# A nanobody against a response regulator from Ignavibacteria

The target is a response regulator from Ignavibacteria, or possibly one domain of it: MIGERKNILVVEDNRETQLIIKVALRDNYNVELINNAADAINVVRNNSFDIILLDVNLNGEGDGKDILTFLREKYNKTELPVIIMTAYDLSDEDKTFFNENANTFISKPIDKKIICSEIEKLIFN

The starting binder is a nanobody: QVQLQESGGGLVQAGGSLRLSCAASGTVSNVRRTGWYRQAPGKERELVAGIYSGGVLDYADSVKGRFTISRDNAKNTVYLQMNSLKPEDTAVYYCAVKESVSGRGSRFKTYWGQGTQVTVSS

Backbone model:
Amino acid sequence: MIGERKNILVVEDNRETQLIIKVALRDNYNVELINNAADAINVVRNNSFDIILLDVNLNGEGDGKDILTFLREKYNKTELPVIIMTAYDLSDEDKTFFNENANTFISKPIDKKIICSEIEKLIFN
Amino acid sequence: QVQLQESGGGLVQAGGSLRLSCAASGTVSNVRRTGWYRQAPGKERELVAGIYSGGVLDYADSVKGRFTISRDNAKNTVYLQMNSLKPEDTAVYYCAVKESVSGRGSRFKTYWGQGTQVTVSS
């Protein structure tokens, strides 16, 4: 088969941020949007993704650390890259956890050039 | 530093129910997930149900709707309510705690109980 599109999972509960990311990426990638940790875990269990964009702060039950705990049991950072999206400085403990289990950070609000560049670095090496 | 003791296993007819308990003792810090795994003869150990520290409940597809994981923080005990049991559920069930190791960044360590046998006859 010739060049299939890469699949991106976006875990983000803010609708404006979801739309910005969708518009930025939909021309080049298959984008799936999920707004909570439990659904994200279920979707990854049942489907394959090439990269995950993960908001640190999710409303409702669960958070980004729950998702990474699940992912890193099955996949290392090379097998399934994760980009952390954050609006605020993280605590030292959270920085340590995400540095060990995720690949890079992007600041909110999302910039199309930056997000596309970081995805390309991780997917295409 | 964590000791885990499972109980509640046994022999049950298909369609029946069992409730497994996992009592934890000792020092516990930075717990990321507590859960139940199972292992049938000749198969790999698989996650059945988990409670993550952030609140996520996670179930294997094969047990969704039939099994319920819950926690009693006062007793430091995690339960697995197993309803509508099938012969395919026959396995040794293990309680497990996944902990982030503090100090030099996040690393995970898993503590295992000794296991409790569940046998579902047809």
């Amino acid at each position: 088969m010739i060049g299939e599109r890469k699949n991106i999972l976006v875990v983000e509960d803010n609708r404006e941020t979801q739309l910005i990311i969708k518009v930025a990426l939909r021309d080049n990638y298959n984008v799936e949007l999920i707004n909570n940790a439990a659904d994200a875990i279920n979707v990854v269990r049942n489907n394959s993704f090439d990269i995950i964009l993960l908001d640190v702060n999710l409303n409702g039950e669960g958070d980004g650390k729950d998702i990474l705990t699940f992912l890193r049991e099955k996949y290392n950072k090379t097998e399934l890259p994760v980009i952390i999206m954050t609006a605020y400085d993280l605590s030292d403990e959270d920085k340590t956890f995400f540095n060990e289990n995720a690949n890079t950070f992007i600041s909110k609000p999302i910039d199309k050039k930056i997000i596309c560049s970081e995805i390309e670095k991780l997917i295409f090496n | 530093q964590v000791q885990l003791q499972e109980s509640g296993g046994g022999l049950v007819q298909a369609g029946g129910s069992l409730r497994l308990s996992c009592a934890a003792s000792g020092t516990v810090s930075n717990v990321r997930r507590t859960g139940w795994y199972r292992q049938a003869p000749g198969k790999e150990r698989e996650l059945v149900a988990g409670i993550y520290s952030g609140g996520v409940l996670d179930y294997a597809d094969s047990v969704k709707g039939r099994f319920t994981i819950s926690r009693d923080n006062a007793k430091n005990t995690v339960y697995l309510q197993m309803n509508s049991l099938k012969p395919e559920d026959t396995a040794v069930y293990y309680c497990a705690v996944k902990e982030s190791v503090s100090g030099r960044g996040s690393r995970f360590k898993t503590y295992w109980g000794q296991g409790t046998q569940v046998t579902v006859s047809s």

The site is mostly helical. The binder's CDR2 lies against target Asp66, Thr69 and Phe70, its CDR1 sits by target Lys65, Thr69 and Glu73, and its CDR3 reaches target Phe97 and Asn101. Residues are numbered sequentially along each chain, not by an antibody scheme. Every structure here is computed, and every effect comes from comparing modelled interfaces, not from measurement.

## CDR2 against the helix

In the event of Tyr52Met, affinity for the target will probably decrease. The binder's tyrosine lies on target Asp66, Thr69 and Phe70, whereas the methionine variant cannot be placed reliably. A flexible chain may be a poor substitute for a flat ring here.

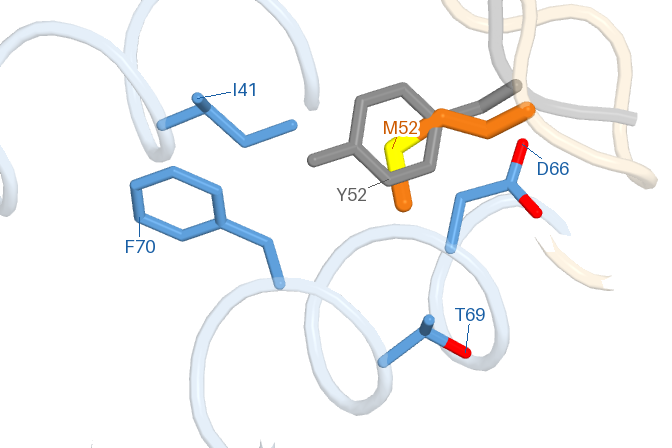
Tyr52Met, with the old side chain in gray, the new one in orange and target Ile41, Asp66, Thr69 and Phe70 in blue. Dashes in these pictures mark polar contacts in a single prediction; the description keeps to bonds found in a majority of the models.

With Gly54Ile, the binder is expected to bind far less tightly. The glycine's backbone hydrogen-bonds to target Asp66 and to the backbone of target Gly62. With isoleucine no convincing complex emerges, perhaps because this turn cannot accommodate a branched side chain.

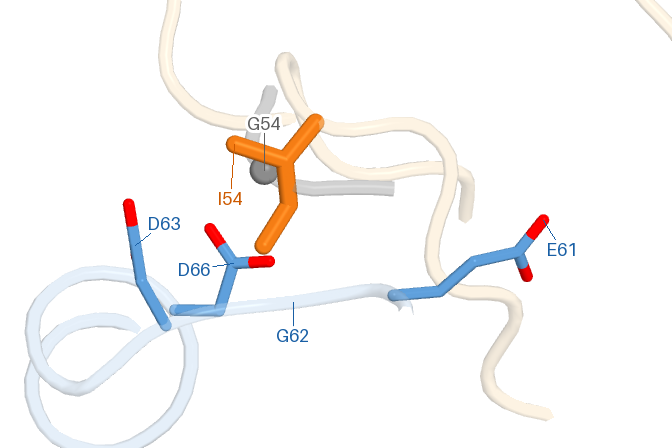
Gly54Ile laid onto the earlier pose, with target Glu61, Gly62, Asp63 and Asp66.

## CDR3 and the aromatic contacts

In terms of binding, Ser100Tyr presumably makes the binder far superior to the starting design. The serine only grazes target Phe97, while the tyrosine rests against target Phe97, Glu100 and Asn101 and hydrogen-bonds to the latter two. A ring with a polar tip seems to suit this mixed patch, outweighing some contacts lost in CDR2. This variant becomes the best design so far, and Tyr100 is carried forward.

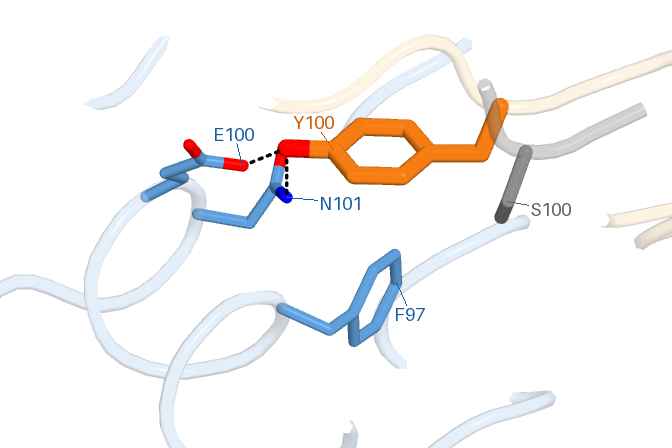
Ser100Tyr with target Phe97, Glu100 and Asn101.

After Phe108Tyr, affinity will probably stay put. Either ring lies against target Thr69 and Arg72. The hydroxyl adds a hydrogen bond to target Asn101, and CDR3 gains contacts with target Glu100, but binder Tyr52 and Lys98 lose contacts with target Glu73. These changes may cancel, and Phe108 stays.

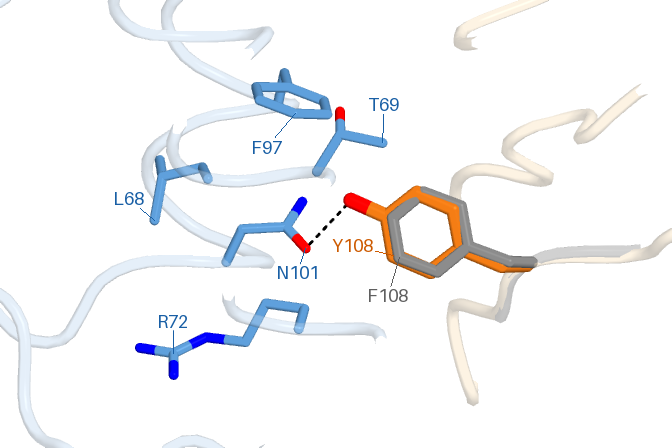
Phe108Tyr with target Thr69, Arg72, Phe97 and Asn101.

With Gly103Thr + Ser106Ile, binding is expected to be much weaker. Binder Gly103 makes a backbone hydrogen bond to target Glu100, which binder Ser106 just brushes. Neither new residue keeps a lasting contact, and binder Tyr100 stops packing against target Asn101. The branched side chains may reshape the loop, though their effects cannot be separated.

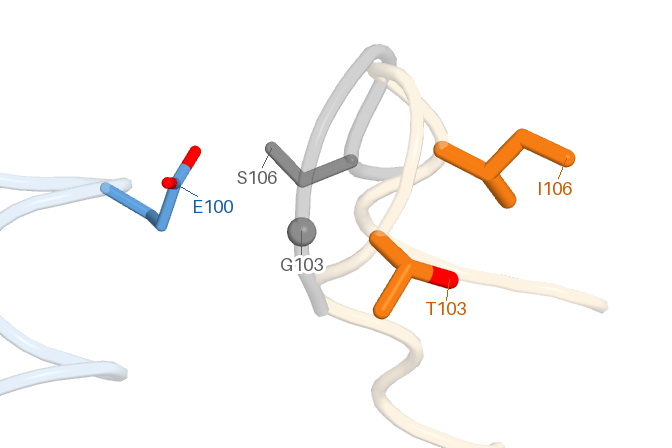
Gly103Thr + Ser106Ile with target Glu100.

Tyr52Phe + Tyr100Ser presumably makes the binder inferior to the best design so far. Phe52 keeps the ring's packing but loses the hydrogen bond to target Glu73, and Ser100 again only skims target Phe97. Undoing the earlier gain at position 100 could explain the decline, so this says little about phenylalanine at 52.

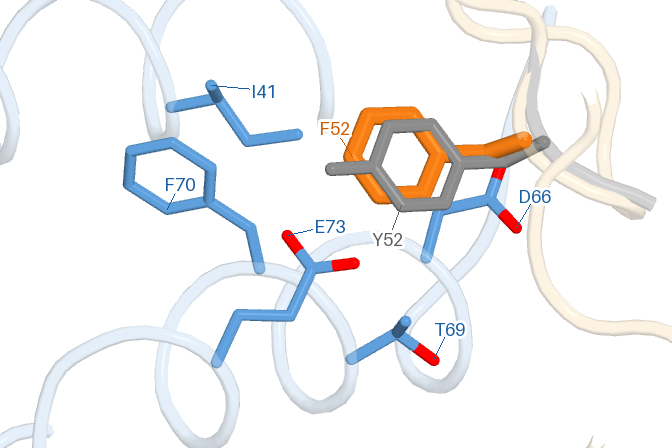
Tyr52Phe with target Asp66, Thr69, Phe70 and Glu73.

In the event of Phe108Asp, affinity will probably fall sharply. The ring's packing against target Thr69 and Arg72 disappears, and the aspartate finds no stable partner, not even that arginine. Binder Arg32 also loses the salt bridge it makes to target Asp66 in the best design so far. Position 108 seems to need a broad surface more than a complementary charge.

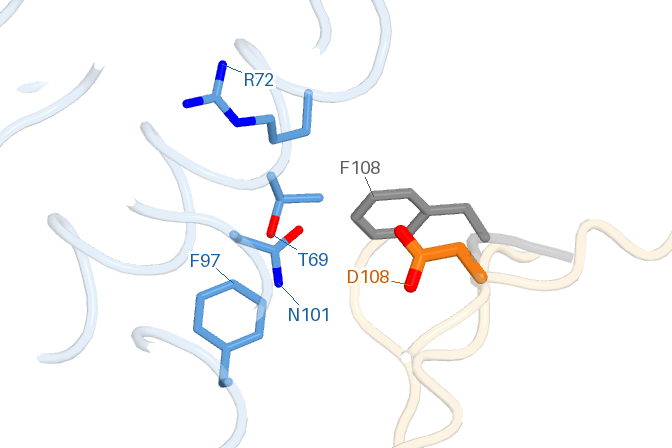
Phe108Asp with target Thr69, Arg72, Phe97 and Asn101.

With Arg32His + Tyr100Phe, the binder is expected to bind much less tightly. His32 keeps the arginine's hydrogen bond to target Thr69, but not its salt bridge to target Asp66 or its packing against target Lys65. Phe100 covers the same patch as tyrosine without hydrogen-bonding to target Glu100 and Asn101. Either loss, or both, could be responsible.

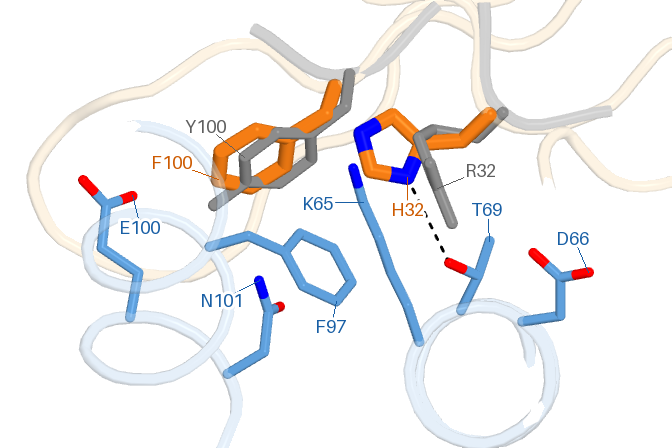
Arg32His + Tyr100Phe with target Lys65, Asp66, Thr69, Phe97, Glu100 and Asn101.

For binding, Gly54Asn + Phe108Tyr is presumably inferior to the best design so far. The nanobody docks differently: position 54 leaves target Asp66 for the backbone of target Glu73, and ring 108 leaves target Thr69 and Arg72 for target Ser48, Tyr75 and Glu79. Since Phe108Tyr alone is about neutral, suspicion falls on the loss of the glycine.

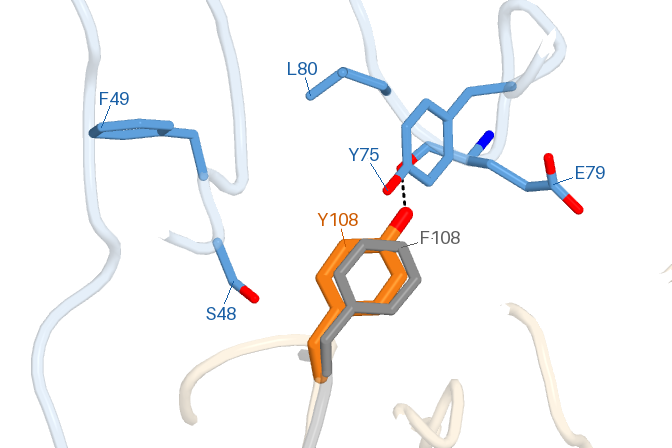
Phe108Tyr, with the old binder laid onto the new pose, beside target Ser48, Tyr75 and Glu79.

## The CDR2 turn and strand

After Tyr59Phe, affinity will probably remain about the same. Both rings make only glancing contact with target Arg45, so the hydroxyl appears to add little. Tyr59 is retained.

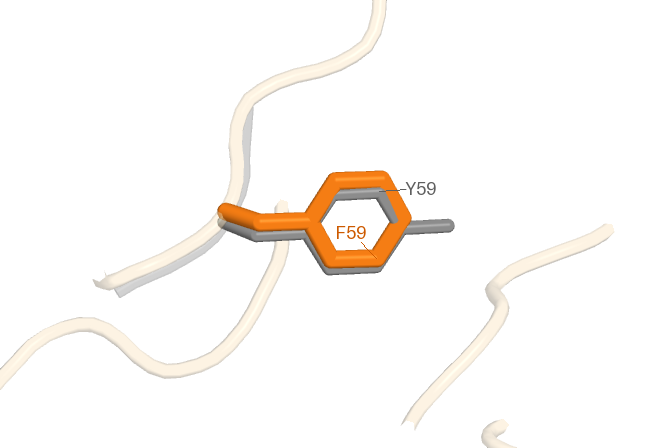
Tyr59Phe, with no target residue near enough to be drawn.

With Gly55Glu, the binder is expected to hold on far less tightly. The glycine's backbone hydrogen-bonds to target Asp66, while the glutamate variant has no dependable binding mode. A carboxylate near target Asp63 and Asp66 would plausibly be repelled, and any side chain might strain the turn.

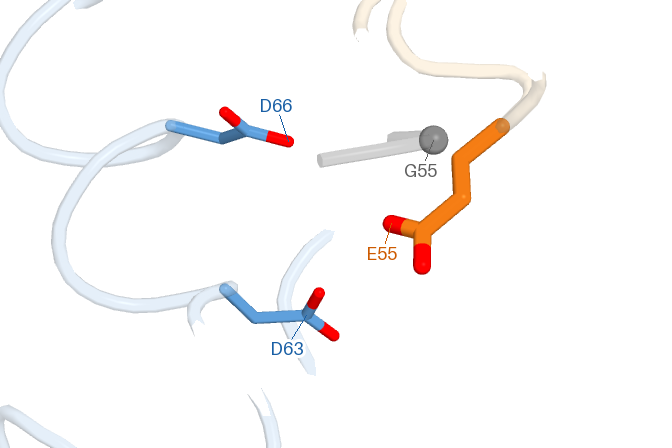
Gly55Glu laid onto the earlier pose, with target Asp63 and Asp66.

Val56Asn presumably leaves binding far inferior to that of the best design so far. The valine sits against target Ala37, Asp63 and Asp66, with a backbone hydrogen bond to the last. The asparagine variant's placement is uncertain, possibly because burying a polar amide here is costly.

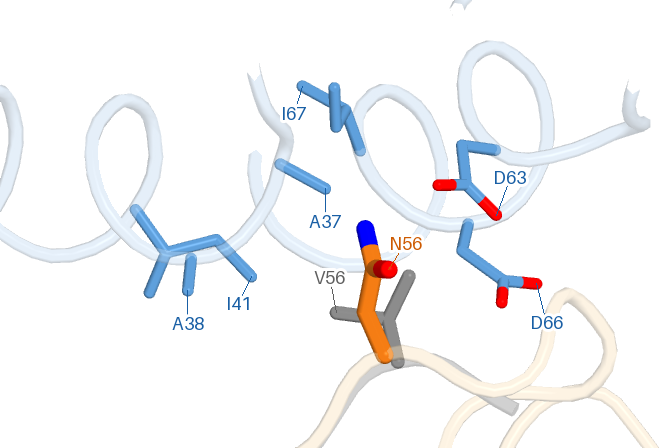
Val56Asn laid onto the earlier pose, with target Ala37, Ile41, Asp63 and Asp66.

In the event of Ser53Ala + Val56Ala, affinity will probably increase. Ala53, like the serine, hardly meets target Asp66. Ala56 gives up target Ala37 and Asp63 but keeps its packing and backbone hydrogen bond with target Asp66. Meanwhile binder Gly54 regains a backbone bond to target Gly62, lost when Tyr100 came in, and binder Tyr52 reaches target Ile41 while losing its bond to target Glu73. Smaller side chains may let the turn settle closer, though neither replacement can be credited alone. Both join Tyr100 in the best design so far.

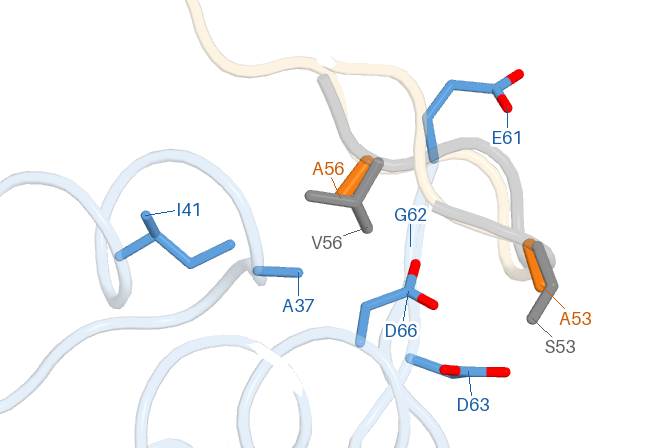
Ser53Ala + Val56Ala with target Ala37, Ile41, Gly62, Asp63 and Asp66.

## The far side of CDR3

With Arg107Leu, the binder is expected to bind less tightly. The arginine has no persistent target contact, whereas the leucine leans on target Glu100. However, binder Ser106 loses its packing there, and binder Tyr100 lets go of target Asn101. The new contact seems to come at its neighbours' expense.

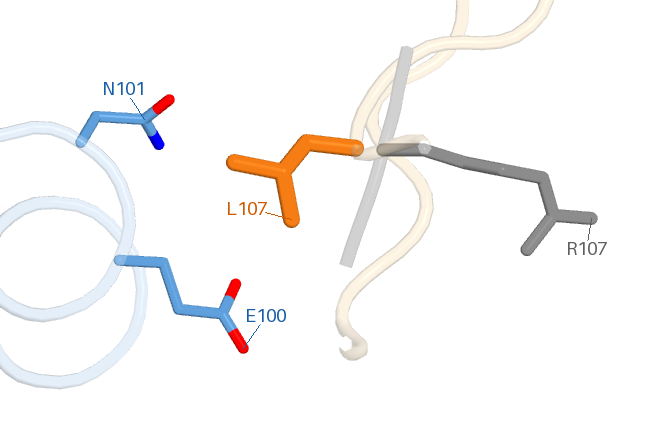
Arg107Leu with target Glu100 and Asn101.

Ser102Asn + Phe108Asn presumably makes the binder much inferior to the best design so far. Asn102 rests on target Thr96, which the serine only brushes, but Asn108 replaces none of the ring's packing, now against target Thr69 and Phe97. The resemblance to Phe108Asp points to the missing ring, although this pair does not isolate it.

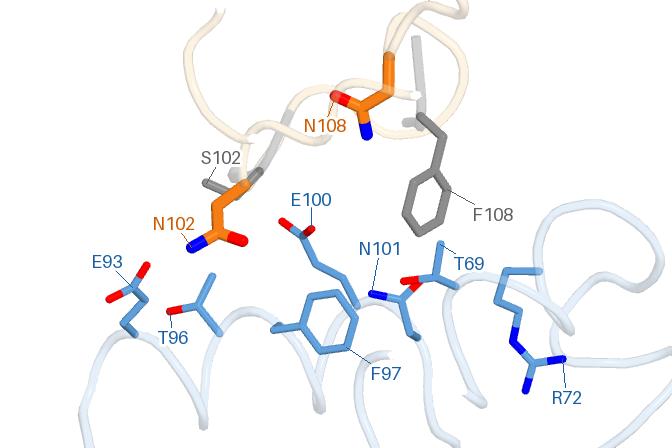
Ser102Asn + Phe108Asn with target Thr69, Thr96, Phe97 and Glu100.

## Around target Asp66 and Thr69

After Tyr52Arg, affinity will probably drop steeply. The tyrosine now spans target Ile41, Asp66, Thr69 and Phe70, and with arginine there is no trustworthy pose. Despite the acidic residues nearby, this partly nonpolar surface apparently prefers the ring to a long charged chain.

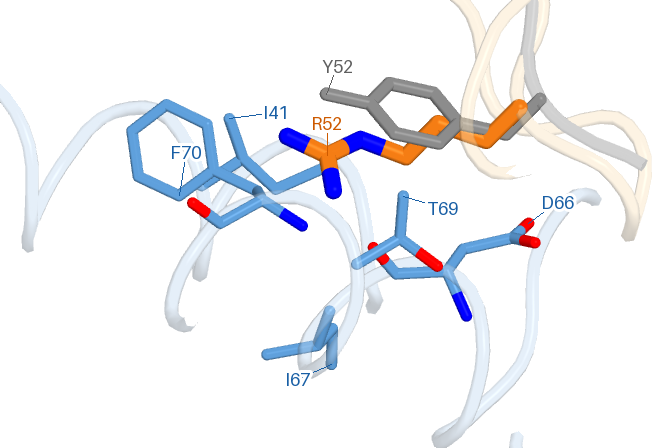
Tyr52Arg laid onto the earlier pose, with target Ile41, Asp66, Thr69 and Phe70.

With Arg32His + Tyr52His, binding is expected to be far weaker. The pair removes both the arginine that bridges to target Asp66 and the large ring beside target Phe70. The resulting complex is too uncertain for its contacts to say which matters more.

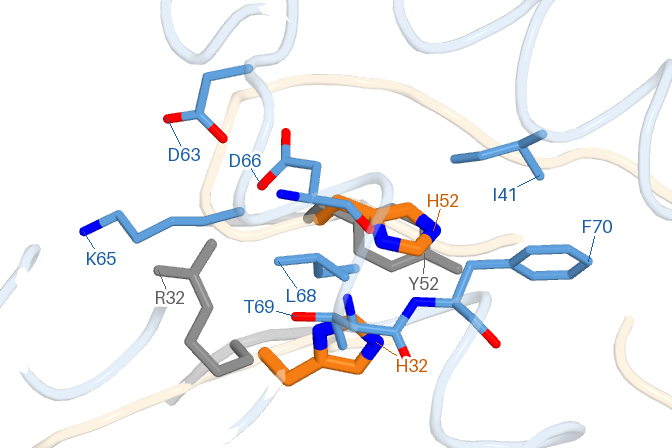
Arg32His + Tyr52His laid onto the earlier pose, with target Lys65, Asp66, Thr69 and Phe70.

In terms of binding, Arg32Phe presumably makes the binder far inferior to the best design so far. Phenylalanine still lies against target Thr69, but loses the hydrogen bond to it, the packing against target Lys65 and the salt bridge to target Asp66. The arginine's contacts seem to outweigh any repulsion from that lysine, which also fits both His32 variants.

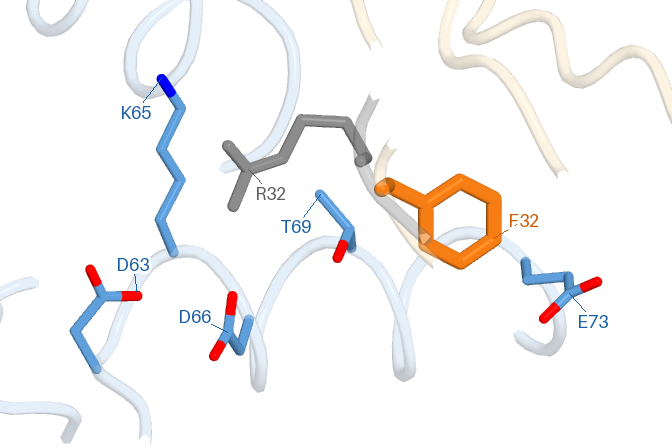
Arg32Phe with target Lys65, Asp66, Thr69 and Glu73.

## The whole interface

The best design overall carries Ser53Ala + Val56Ala + Ser100Tyr and is predicted, with a confidently modelled interface, to bind far better than the start: QVQLQESGGGLVQAGGSLRLSCAASGTVSNVRRTGWYRQAPGKERELVAGIYAGGALDYADSVKGRFTISRDNAKNTVYLQMNSLKPEDTAVYYCAVKEYVSGRGSRFKTYWGQGTQVTVSS

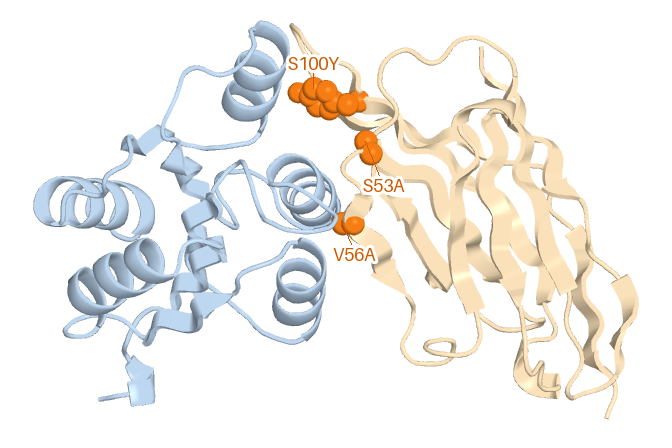
The final complex, with the target in pale blue, the binder in pale orange and the side chains changed by Ser53Ala + Val56Ala + Ser100Tyr as orange spheres.

The predictions favor a binder that surrounds target Asp66, with an arginine at position 32 and the backbone of a compact CDR2 turn. That turn does best with glycines at 54 and 55, flanked by the pair of alanines at 53 and 56. Aromatic rings carry much of the packing: tyrosine at 52 beside target Phe70, tyrosine at 100 on target Phe97, Glu100 and Asn101, and phenylalanine or tyrosine at 108 over target Thr69. Salt bridges from binder Arg33 and Lys98 to target Glu73, and from binder Asp58 to target Arg45, complete the modelled interface, though no variant tests them.

The predictions argue against replacing Arg32, trading those rings for flexible or small polar side chains, and crowding the CDR2 turn with bulky or polar groups. They also favor leaving Arg107 and the Gly103 and Ser106 pair alone, since changes there disturb Tyr100's modelled hold on target Asn101.